# Refining a minibinder against a TetR family regulator

The binder in this study covered a mostly helical surface of a TetR family transcriptional regulator from Megasphaera. That surface mixed aromatic and aliphatic side chains with polar and charged ones.

Target sequence: MTKGEETKEKIIRQAAGLFWAKGYTATGVQDVLTAAGVTKGSFYFYFKSKKDVGFAAADFYETQVLGMMEGFAAREGTWESFIRSVVSVMIEEAEAGHFYGCPFSVLGMEIAFTEPDLAKAFLQGLEKIRALFQKVLLRSGIAEGQAESASRFLMTAYEGYLLQYRLSKDIQWLRSMRDDLAGMKLSASRP

Starting minibinder, 63 residues: EFKYLMYYYAGKYLVLRKESGESPEVILERVLAELDEALRKQGFDEEERKKLKQEMIDWIKRQ

This is the structural model for those sequences.
């Protein structure tokens, strides 16, 4: 990787962290310059606007979140073990002060009516999570005809717990999320 | 802090440890090198990568 490519990725990573923690609208280009340790000229060499960085941040969040989840999906044999592993990481990060909820829904909701094309990129991230839930449910023995609707319900609950955590900052929402999503009784199809 | 790569490669180590005939030290060295390169591609500087590699080692020990 070239020095220029490392700088671009650092800008994206720093912007993504700021957007996630304090919001898209509240984060200015100057905040990103300061966090990344770069000049305004260097920033604009890579990005035409904050919005261009917003699209790059959406891709960055997908890499982070889906990469982690895919790793657990590859190792865990059941929905229960998969979702417990995923939420346990969130709990560890929240205990360390580094977890601010779901970046896709948090940012997407903020900008849904002001930046609809960028909000659509965040919505696509949510769809990728739902699709992964469906894949894990299928491997766990949920009937193919039921796996999509089960994944939509679980995705809705997943987002509901993360919303409550973001609003309250109460880690008990994440602990309840882990138990409730993992303990959900899913009807098995009879062979 | 964005730690997905650490958790991903920690899991890879644990799978290889269970399924491979290679020594734990060889597996760990290889997985740490892969983590380092993946972190570099994500814009983590040398100090950040060193920290995350150590965190992976510590996390593995707790498993």
């Amino acid at each position: 990787m070239t020095k220029g490519e490392e700088t671009k990725e650092k800008i994206i990573r720093q912007a993504a962290g700021l957007f996630w923690a304090k919001g898209y609208t509240a984060t200015g280009v100057q905040d990103v310059l300061t966090a990344a340790g770069v000049t305004k000229g260097s920033f604009y060499f890579y990005f035409k606007s904050k919005k261009d960085v917003g699209f790059a941040a959406a891709d960055f969040y997908e890499t982070q979140v889906l990469g982690m989840m895919e790793g657990f999906a590859a190792r865990e044999g059941t929905w229960e073990s998969f979702i417990r592993s995923v939420v346990s990481v969130m709990i560890e990060e929240a205990e360390a002060g580094h977890f601010y909820g779901c970046p896709f829904s948090v940012l997407g909701m903020e900008i849904a009516f002001t930046e609809p094309d960028l909000a659509k990129a965040f919505l696509q991230g949510l769809e990728k999570i739902r699709a992964l839930f469906q894949k894990v449910l299928l491997r766990s023995g949920i009937a193919e005809g039921q796996a999509e609707s089960a994944s939509r319900f679980l995705m809705t609950a997943y987002e509901g717990y993360l919303l409550q955590y973001r609003l309250s900052k109460d880690i008990q929402w994440l602990r309840s999320m882990r138990d409730d999503l993992a303990g959900m009784k899913l009807s098995a199809s009879r062979p | 802090e964005f730690k997905y790569l650490m958790y991903y490669y920690a899991g890879k180590y644990l799978v290889l440890r269970k399924e491979s005939g290679e020594s734990p030290e060889v597996i760990l060295e290889r997985v740490l090198a892969e983590l380092d390169e993946a972190l570099r591609k994500q814009g983590f500087d040398e100090e950040e990568r060193k920290k995350l590699k150590q965190e992976m080692i510590d996390w593995i020990k707790r498993q």

All structures and binding effects described here were predicted by computation and are not experimental findings. The starting design had no reliable modelled pose on the target. Each trial changed the binder and was compared with the best design so far.

## Trial 1: Y4Q

Y4Q, in the binder's first helix, was predicted to bind worse. Glutamine replaced an aromatic ring with a flexible amide, but neither version settled into a dependable pose, so contacts could not explain the decline.

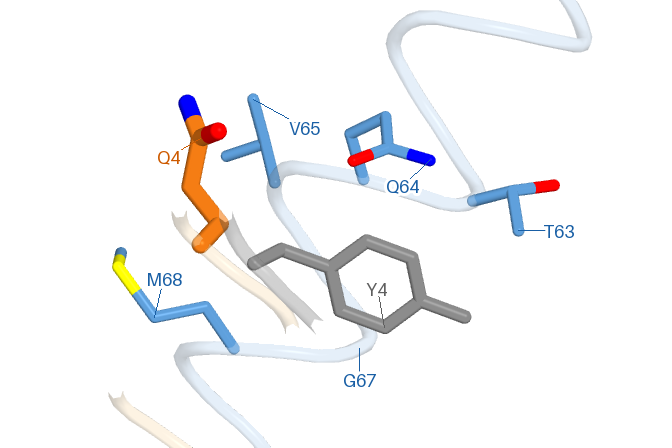
Y4Q beside target Q64, V65 and M68, with the old side chain in gray, the new one in orange and target residues in blue. The close-ups each come from a single predicted structure, whose polar contacts are dashed; a bond that most other predictions lack is treated as absent in the text.

## Trial 2: F44E

With F44E, predicted binding worsened. A hydrophobic residue in the loop between the binder's second and third helices became acidic, and the binder's placement remained uncertain.

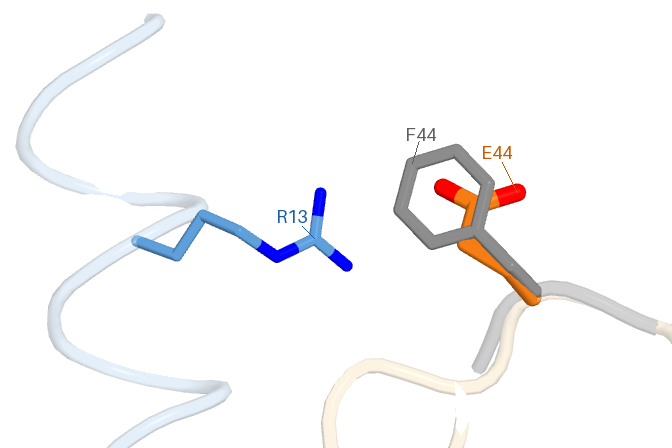
F44E near target R13, with the old binder laid onto the new pose.

## Trial 3: G43P/D45V

The pair G43P/D45V was also predicted to bind worse. Proline restricts a backbone that glycine leaves flexible, and valine removes a charge. These changes to the same loop yielded no trustworthy pose.

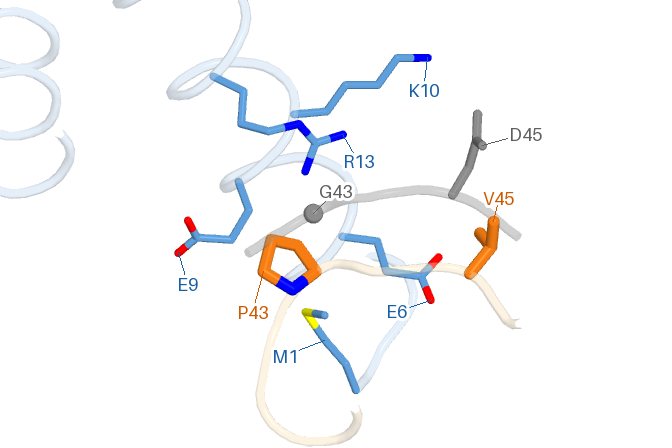
G43P/D45V with target M1, E6, E9, K10 and R13.

## Trial 4: Y4L/G11L

Y4L/G11L was predicted to bind about as well as the start. Contacts could now be assigned along the first helix: L4 lay against target Q64, V65 and M68, and L11 against target G71 and F72. Leucine is a plausible partner for these largely nonpolar patches, but without a gain the pair was not kept.

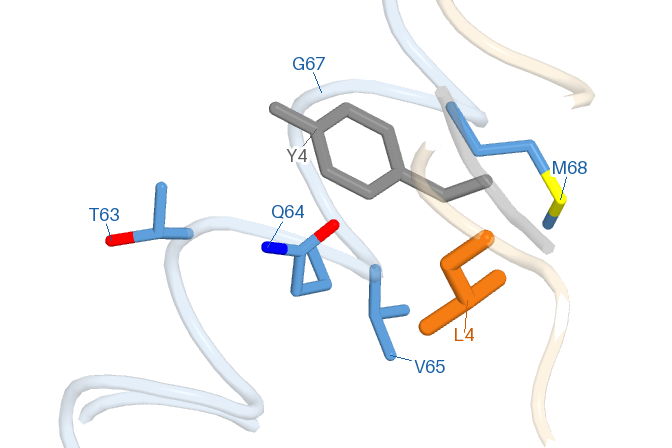
Y4L with target Q64, V65, G67 and M68.

## Trial 5: K41A/F44L

Predicted binding fell with K41A/F44L. Alanine removed a positive charge from the second helix, and leucine shrank the loop's hydrophobic side chain. No reliable interface emerged to show which mattered.

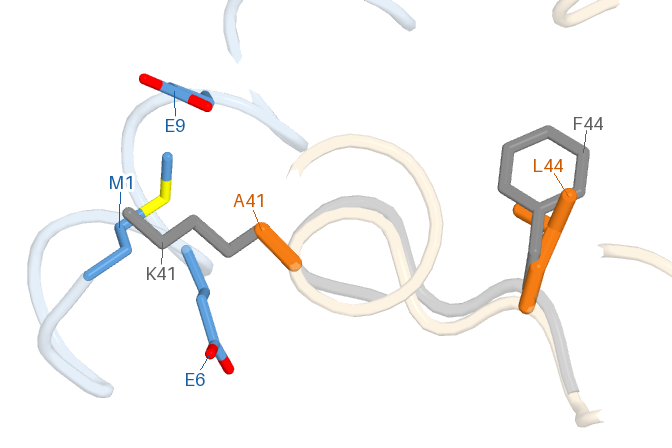
K41A/F44L near target M1, E6 and E9, with the old binder laid onto the new pose.

## Trial 6: G11K/K41L

G11K/K41L gave a design predicted to bind worse. It added a lysine to the first helix and took one from the second, leaving the pose unresolved.

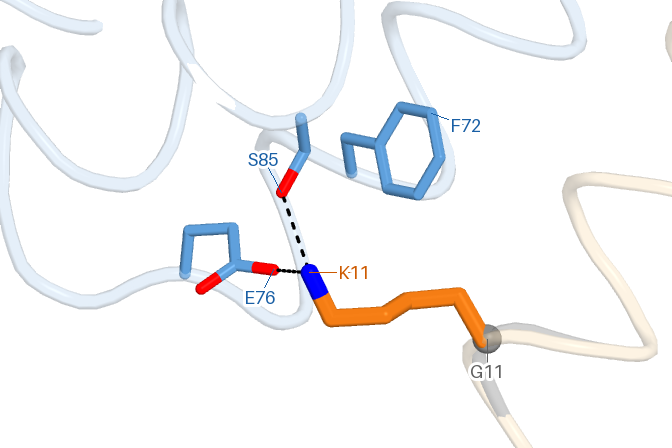
G11K near target F72, E76 and S85, with the old binder laid onto the new pose.

## Trial 7: Y7Q

The substitution Y7Q worsened predicted binding. The first helix lost a broad aromatic surface, though no dependable contacts tied that loss to the outcome.

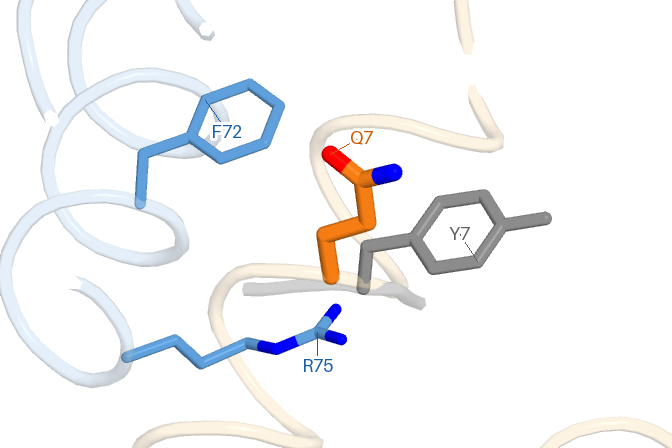
Y7Q near target F72 and R75, with the old binder laid onto the new pose.

## Trial 8: K3E/D45E

After K3E/D45E, the binder was predicted to bind worse. One substitution reversed a charge near the N-terminus, and the other lengthened an acidic loop residue. Placement was again uncertain.

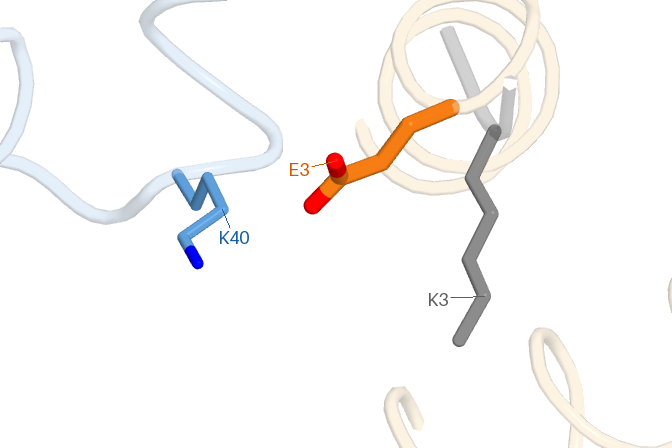
K3E near target K40, with the old binder laid onto the new pose.

## Trial 9: K3E/F44Y

K3E/F44Y likewise lowered predicted binding. The same charge reversal came with an added hydroxyl on the loop's ring. No convincing pose appeared, and neither change could be blamed alone.

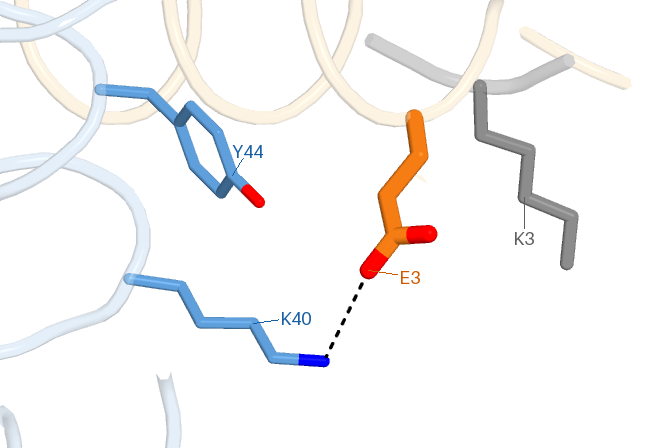
K3E near target K40 and Y44, with the old binder laid onto the new pose.

## Trial 10: Y4T/Q42T

The design carrying Y4T/Q42T was predicted to bind worse. Threonine branches close to the backbone and tends to suit helices poorly, a possible cost at both sites. With no reliable pose here either, the start remained the best design so far.

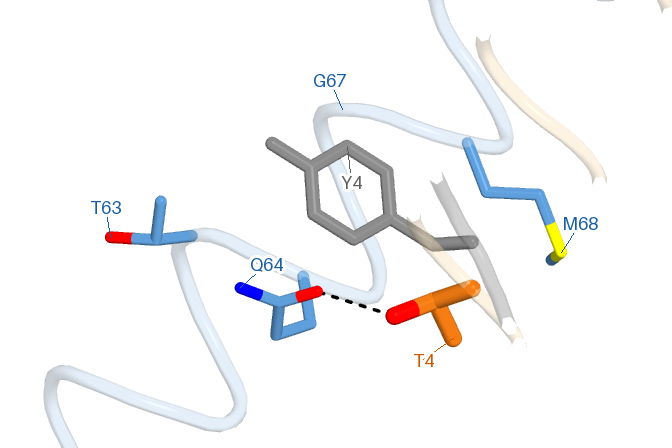
Y4T with target T63, Q64, G67 and M68.

## Trial 11: Y4F/W59Y

Y4F/W59Y was predicted to bind better. Where no pose had been dependable, F4 now nestled against target W20, Q64, V65 and M68, while Y59 in the third helix only grazed target F72 and E92. Removing the hydroxyl plausibly suited the ring at position 4 to its mostly nonpolar surroundings, although the two effects were not separated. Both substitutions were carried forward.

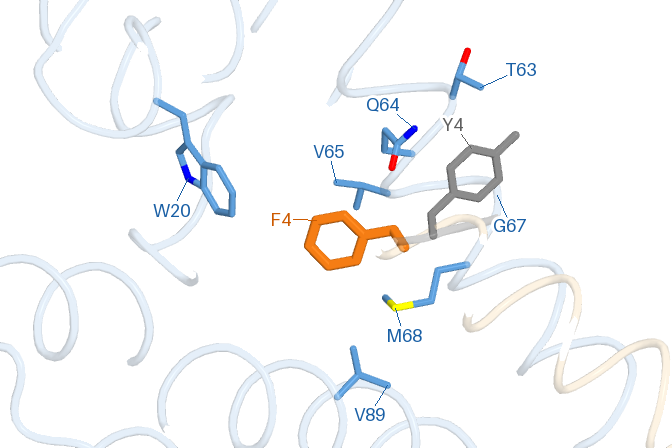
Y4F with target W20, Q64, V65, M68 and V89.

## Trial 12: E1M/M56F

With E1M/M56F, predicted binding declined. Binder E1 had rested against target H98, whereas M56 in the third helix had made no consistent target contact. Afterwards the pose became unreliable. Either losing the terminal acid or crowding the binder with a new ring could have been responsible.

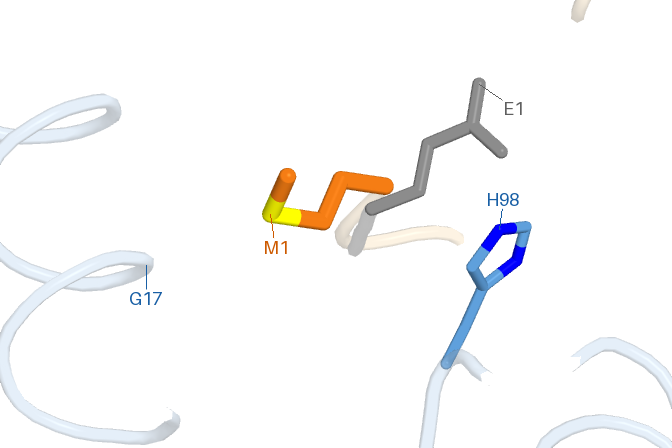
E1M near target G17 and H98.

## Trial 13: F44Y

On its own, F44Y was predicted to bind worse. Both the old and new rings lay against target R13. Elsewhere, the backbone of binder L5 gained a hydrogen bond to target Q64, but F4 lost touch with target W20, which may have outweighed it.

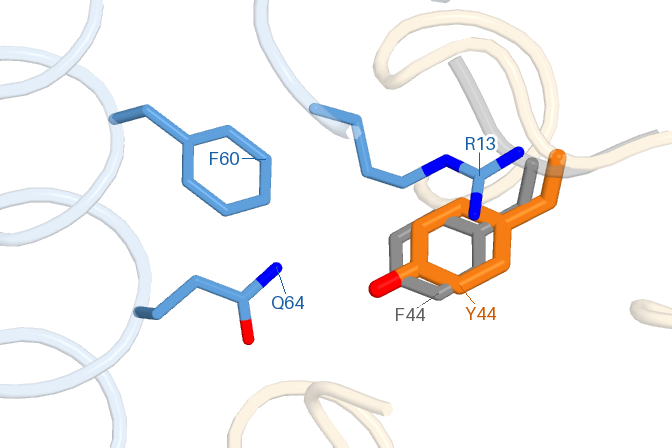
F44Y with target R13, F60 and Q64.

## Trial 14: G11N/F44Y

G11N/F44Y was predicted to bind far better. Binder G11 had only brushed target R75, but N11 hydrogen-bonded to it and fitted against target G71, F72 and R75. Y44 stayed on target R13 and added a hydrogen bond to target Q64. Among other shifts, F4 reached target F99 and left V65, while binder Y7 lost its hydrogen bond to target E93.

Since F44Y alone had been unfavorable, the gain pointed to N11, at least alongside Y44. Its short amide probably filled space left by glycine while offering the arginine a polar partner. This became the best design so far.

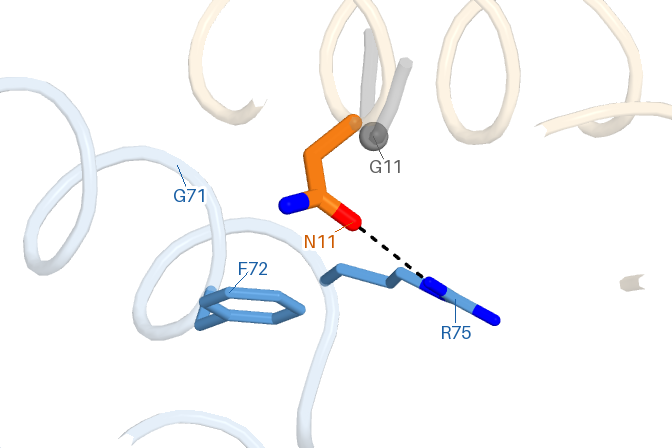
G11N with target G71, F72 and R75.

## Trial 15: F4Y

Restoring tyrosine through F4Y made predicted binding worse. The residue stayed against target Q64, M68 and V89 and picked up V65, but lost W20, E93 and F99. Binder Y7 regained its hydrogen bond to target E93, evidently without compensating. The hydroxyl seemed poorly accommodated near the target's aromatic rings, so F4 stayed.

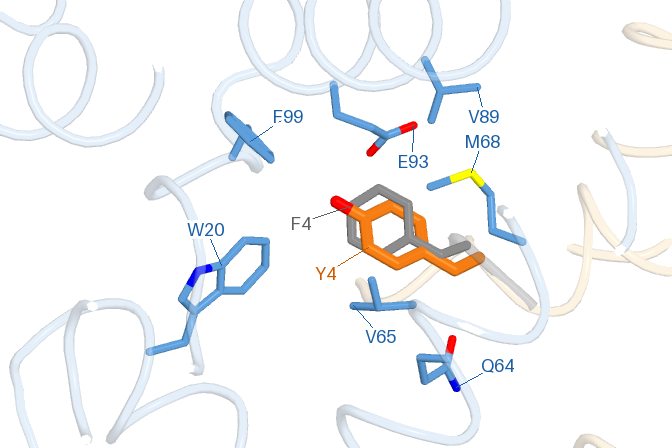
F4Y with target W20, Q64, V65, M68, V89, E93 and F99.

## Trial 16: Y8Q

Y8Q, in the first helix, improved predicted binding. Tyrosine and glutamine both lay against target G67, so the local contact did not explain the gain. However, binder E1 gained a salt bridge to target R13 and a backbone hydrogen bond to H98, while binder F2 moved from target A16, G17 and F60 to M68. The slimmer side chain may have let the helix reseat, and Q8 was kept.

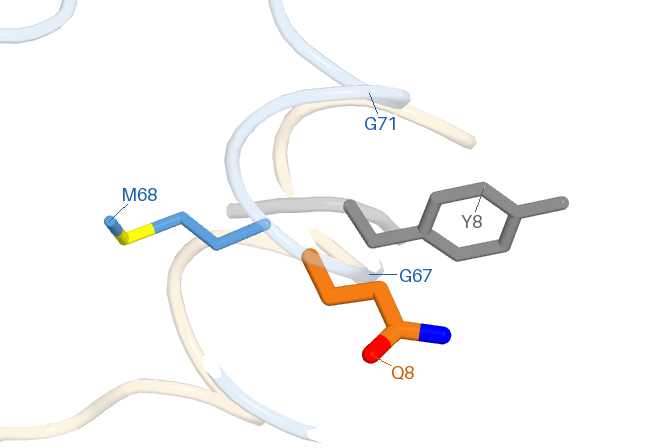
Y8Q with target G67, M68 and G71.

## Trial 17: F4H/K18G

The combination F4H/K18G was predicted to bind worse. The smaller, more polar H4 retained target Y61, Q64, V65 and M68 but lost W20. Binder K18 had hydrogen-bonded to the backbone of target R75, whereas glycine made no lasting contact and could also have loosened the first helix. Binder E1 lost its bond to target H98 too. Either substitution might have caused the decline.

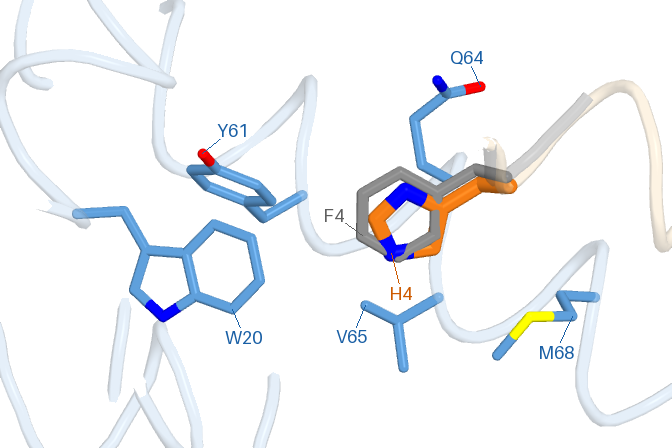
F4H with target W20, Y61, Q64, V65 and M68.

## Trial 18: Y59F

Y59F left predicted binding about the same. Removing the hydroxyl traded a hydrogen bond to target R75 for nonpolar contact with target V89. The two apparently balanced, and Y59 was retained.

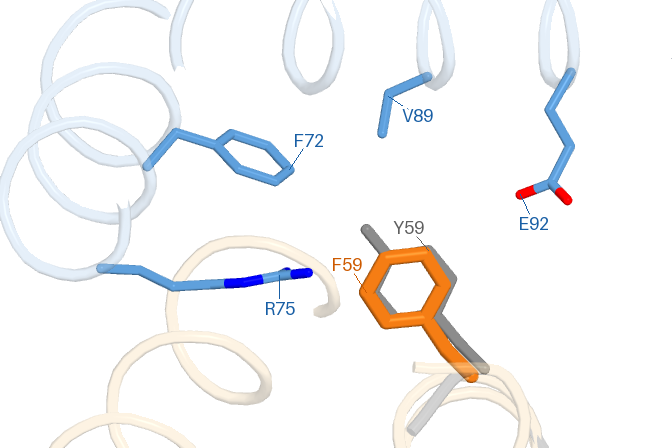
Y59F with target F72, R75, V89 and E92.

## The final design

The best design overall came from trial 16 and carried Y4F/Y8Q/G11N/F44Y/W59Y. It had a confidently modelled interface and was predicted to bind far better than the start.

Final sequence: EFKFLMYQYANKYLVLRKESGESPEVILERVLAELDEALRKQGYDEEERKKLKQEMIDYIKRQ

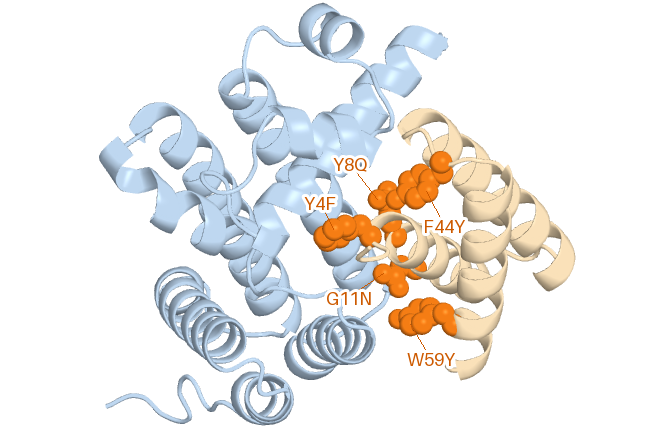
The final complex, with the target in pale blue, the binder in pale orange and side chains that differ from the start as orange spheres.

## What this target wants from a binder

The predictions favored an interface built on the binder's N-terminus and first helix. Binder F2, F4 and Y7 covered a largely hydrophobic patch including target W20, V65, M68, V89 and F99. At position 4, phenylalanine was preferred, and the tyrosine and histidine variants both lost contact with W20. Further along, the models favored glutamine over tyrosine at position 8, facing target G67, and asparagine over glycine at position 11, facing target G71, F72 and R75.

Polar contacts surrounded this patch. Target R75 hydrogen-bonded with binder N11, K18, Y59 and Q63, although phenylalanine served about equally well at position 59. Binder E1, K3, R40 and R62 formed salt bridges with target R13, E93, E6 and E92, respectively, though none of these was tested alone. Binder Y44 lay against target R13, but brought no predicted gain by itself.

The predictions argued against polar replacements for F4, glutamine at position 7 and an acid at position 44. Less firmly, because those substitutions came in pairs, they discouraged removing the charges of E1 and K18 or reversing that of K3.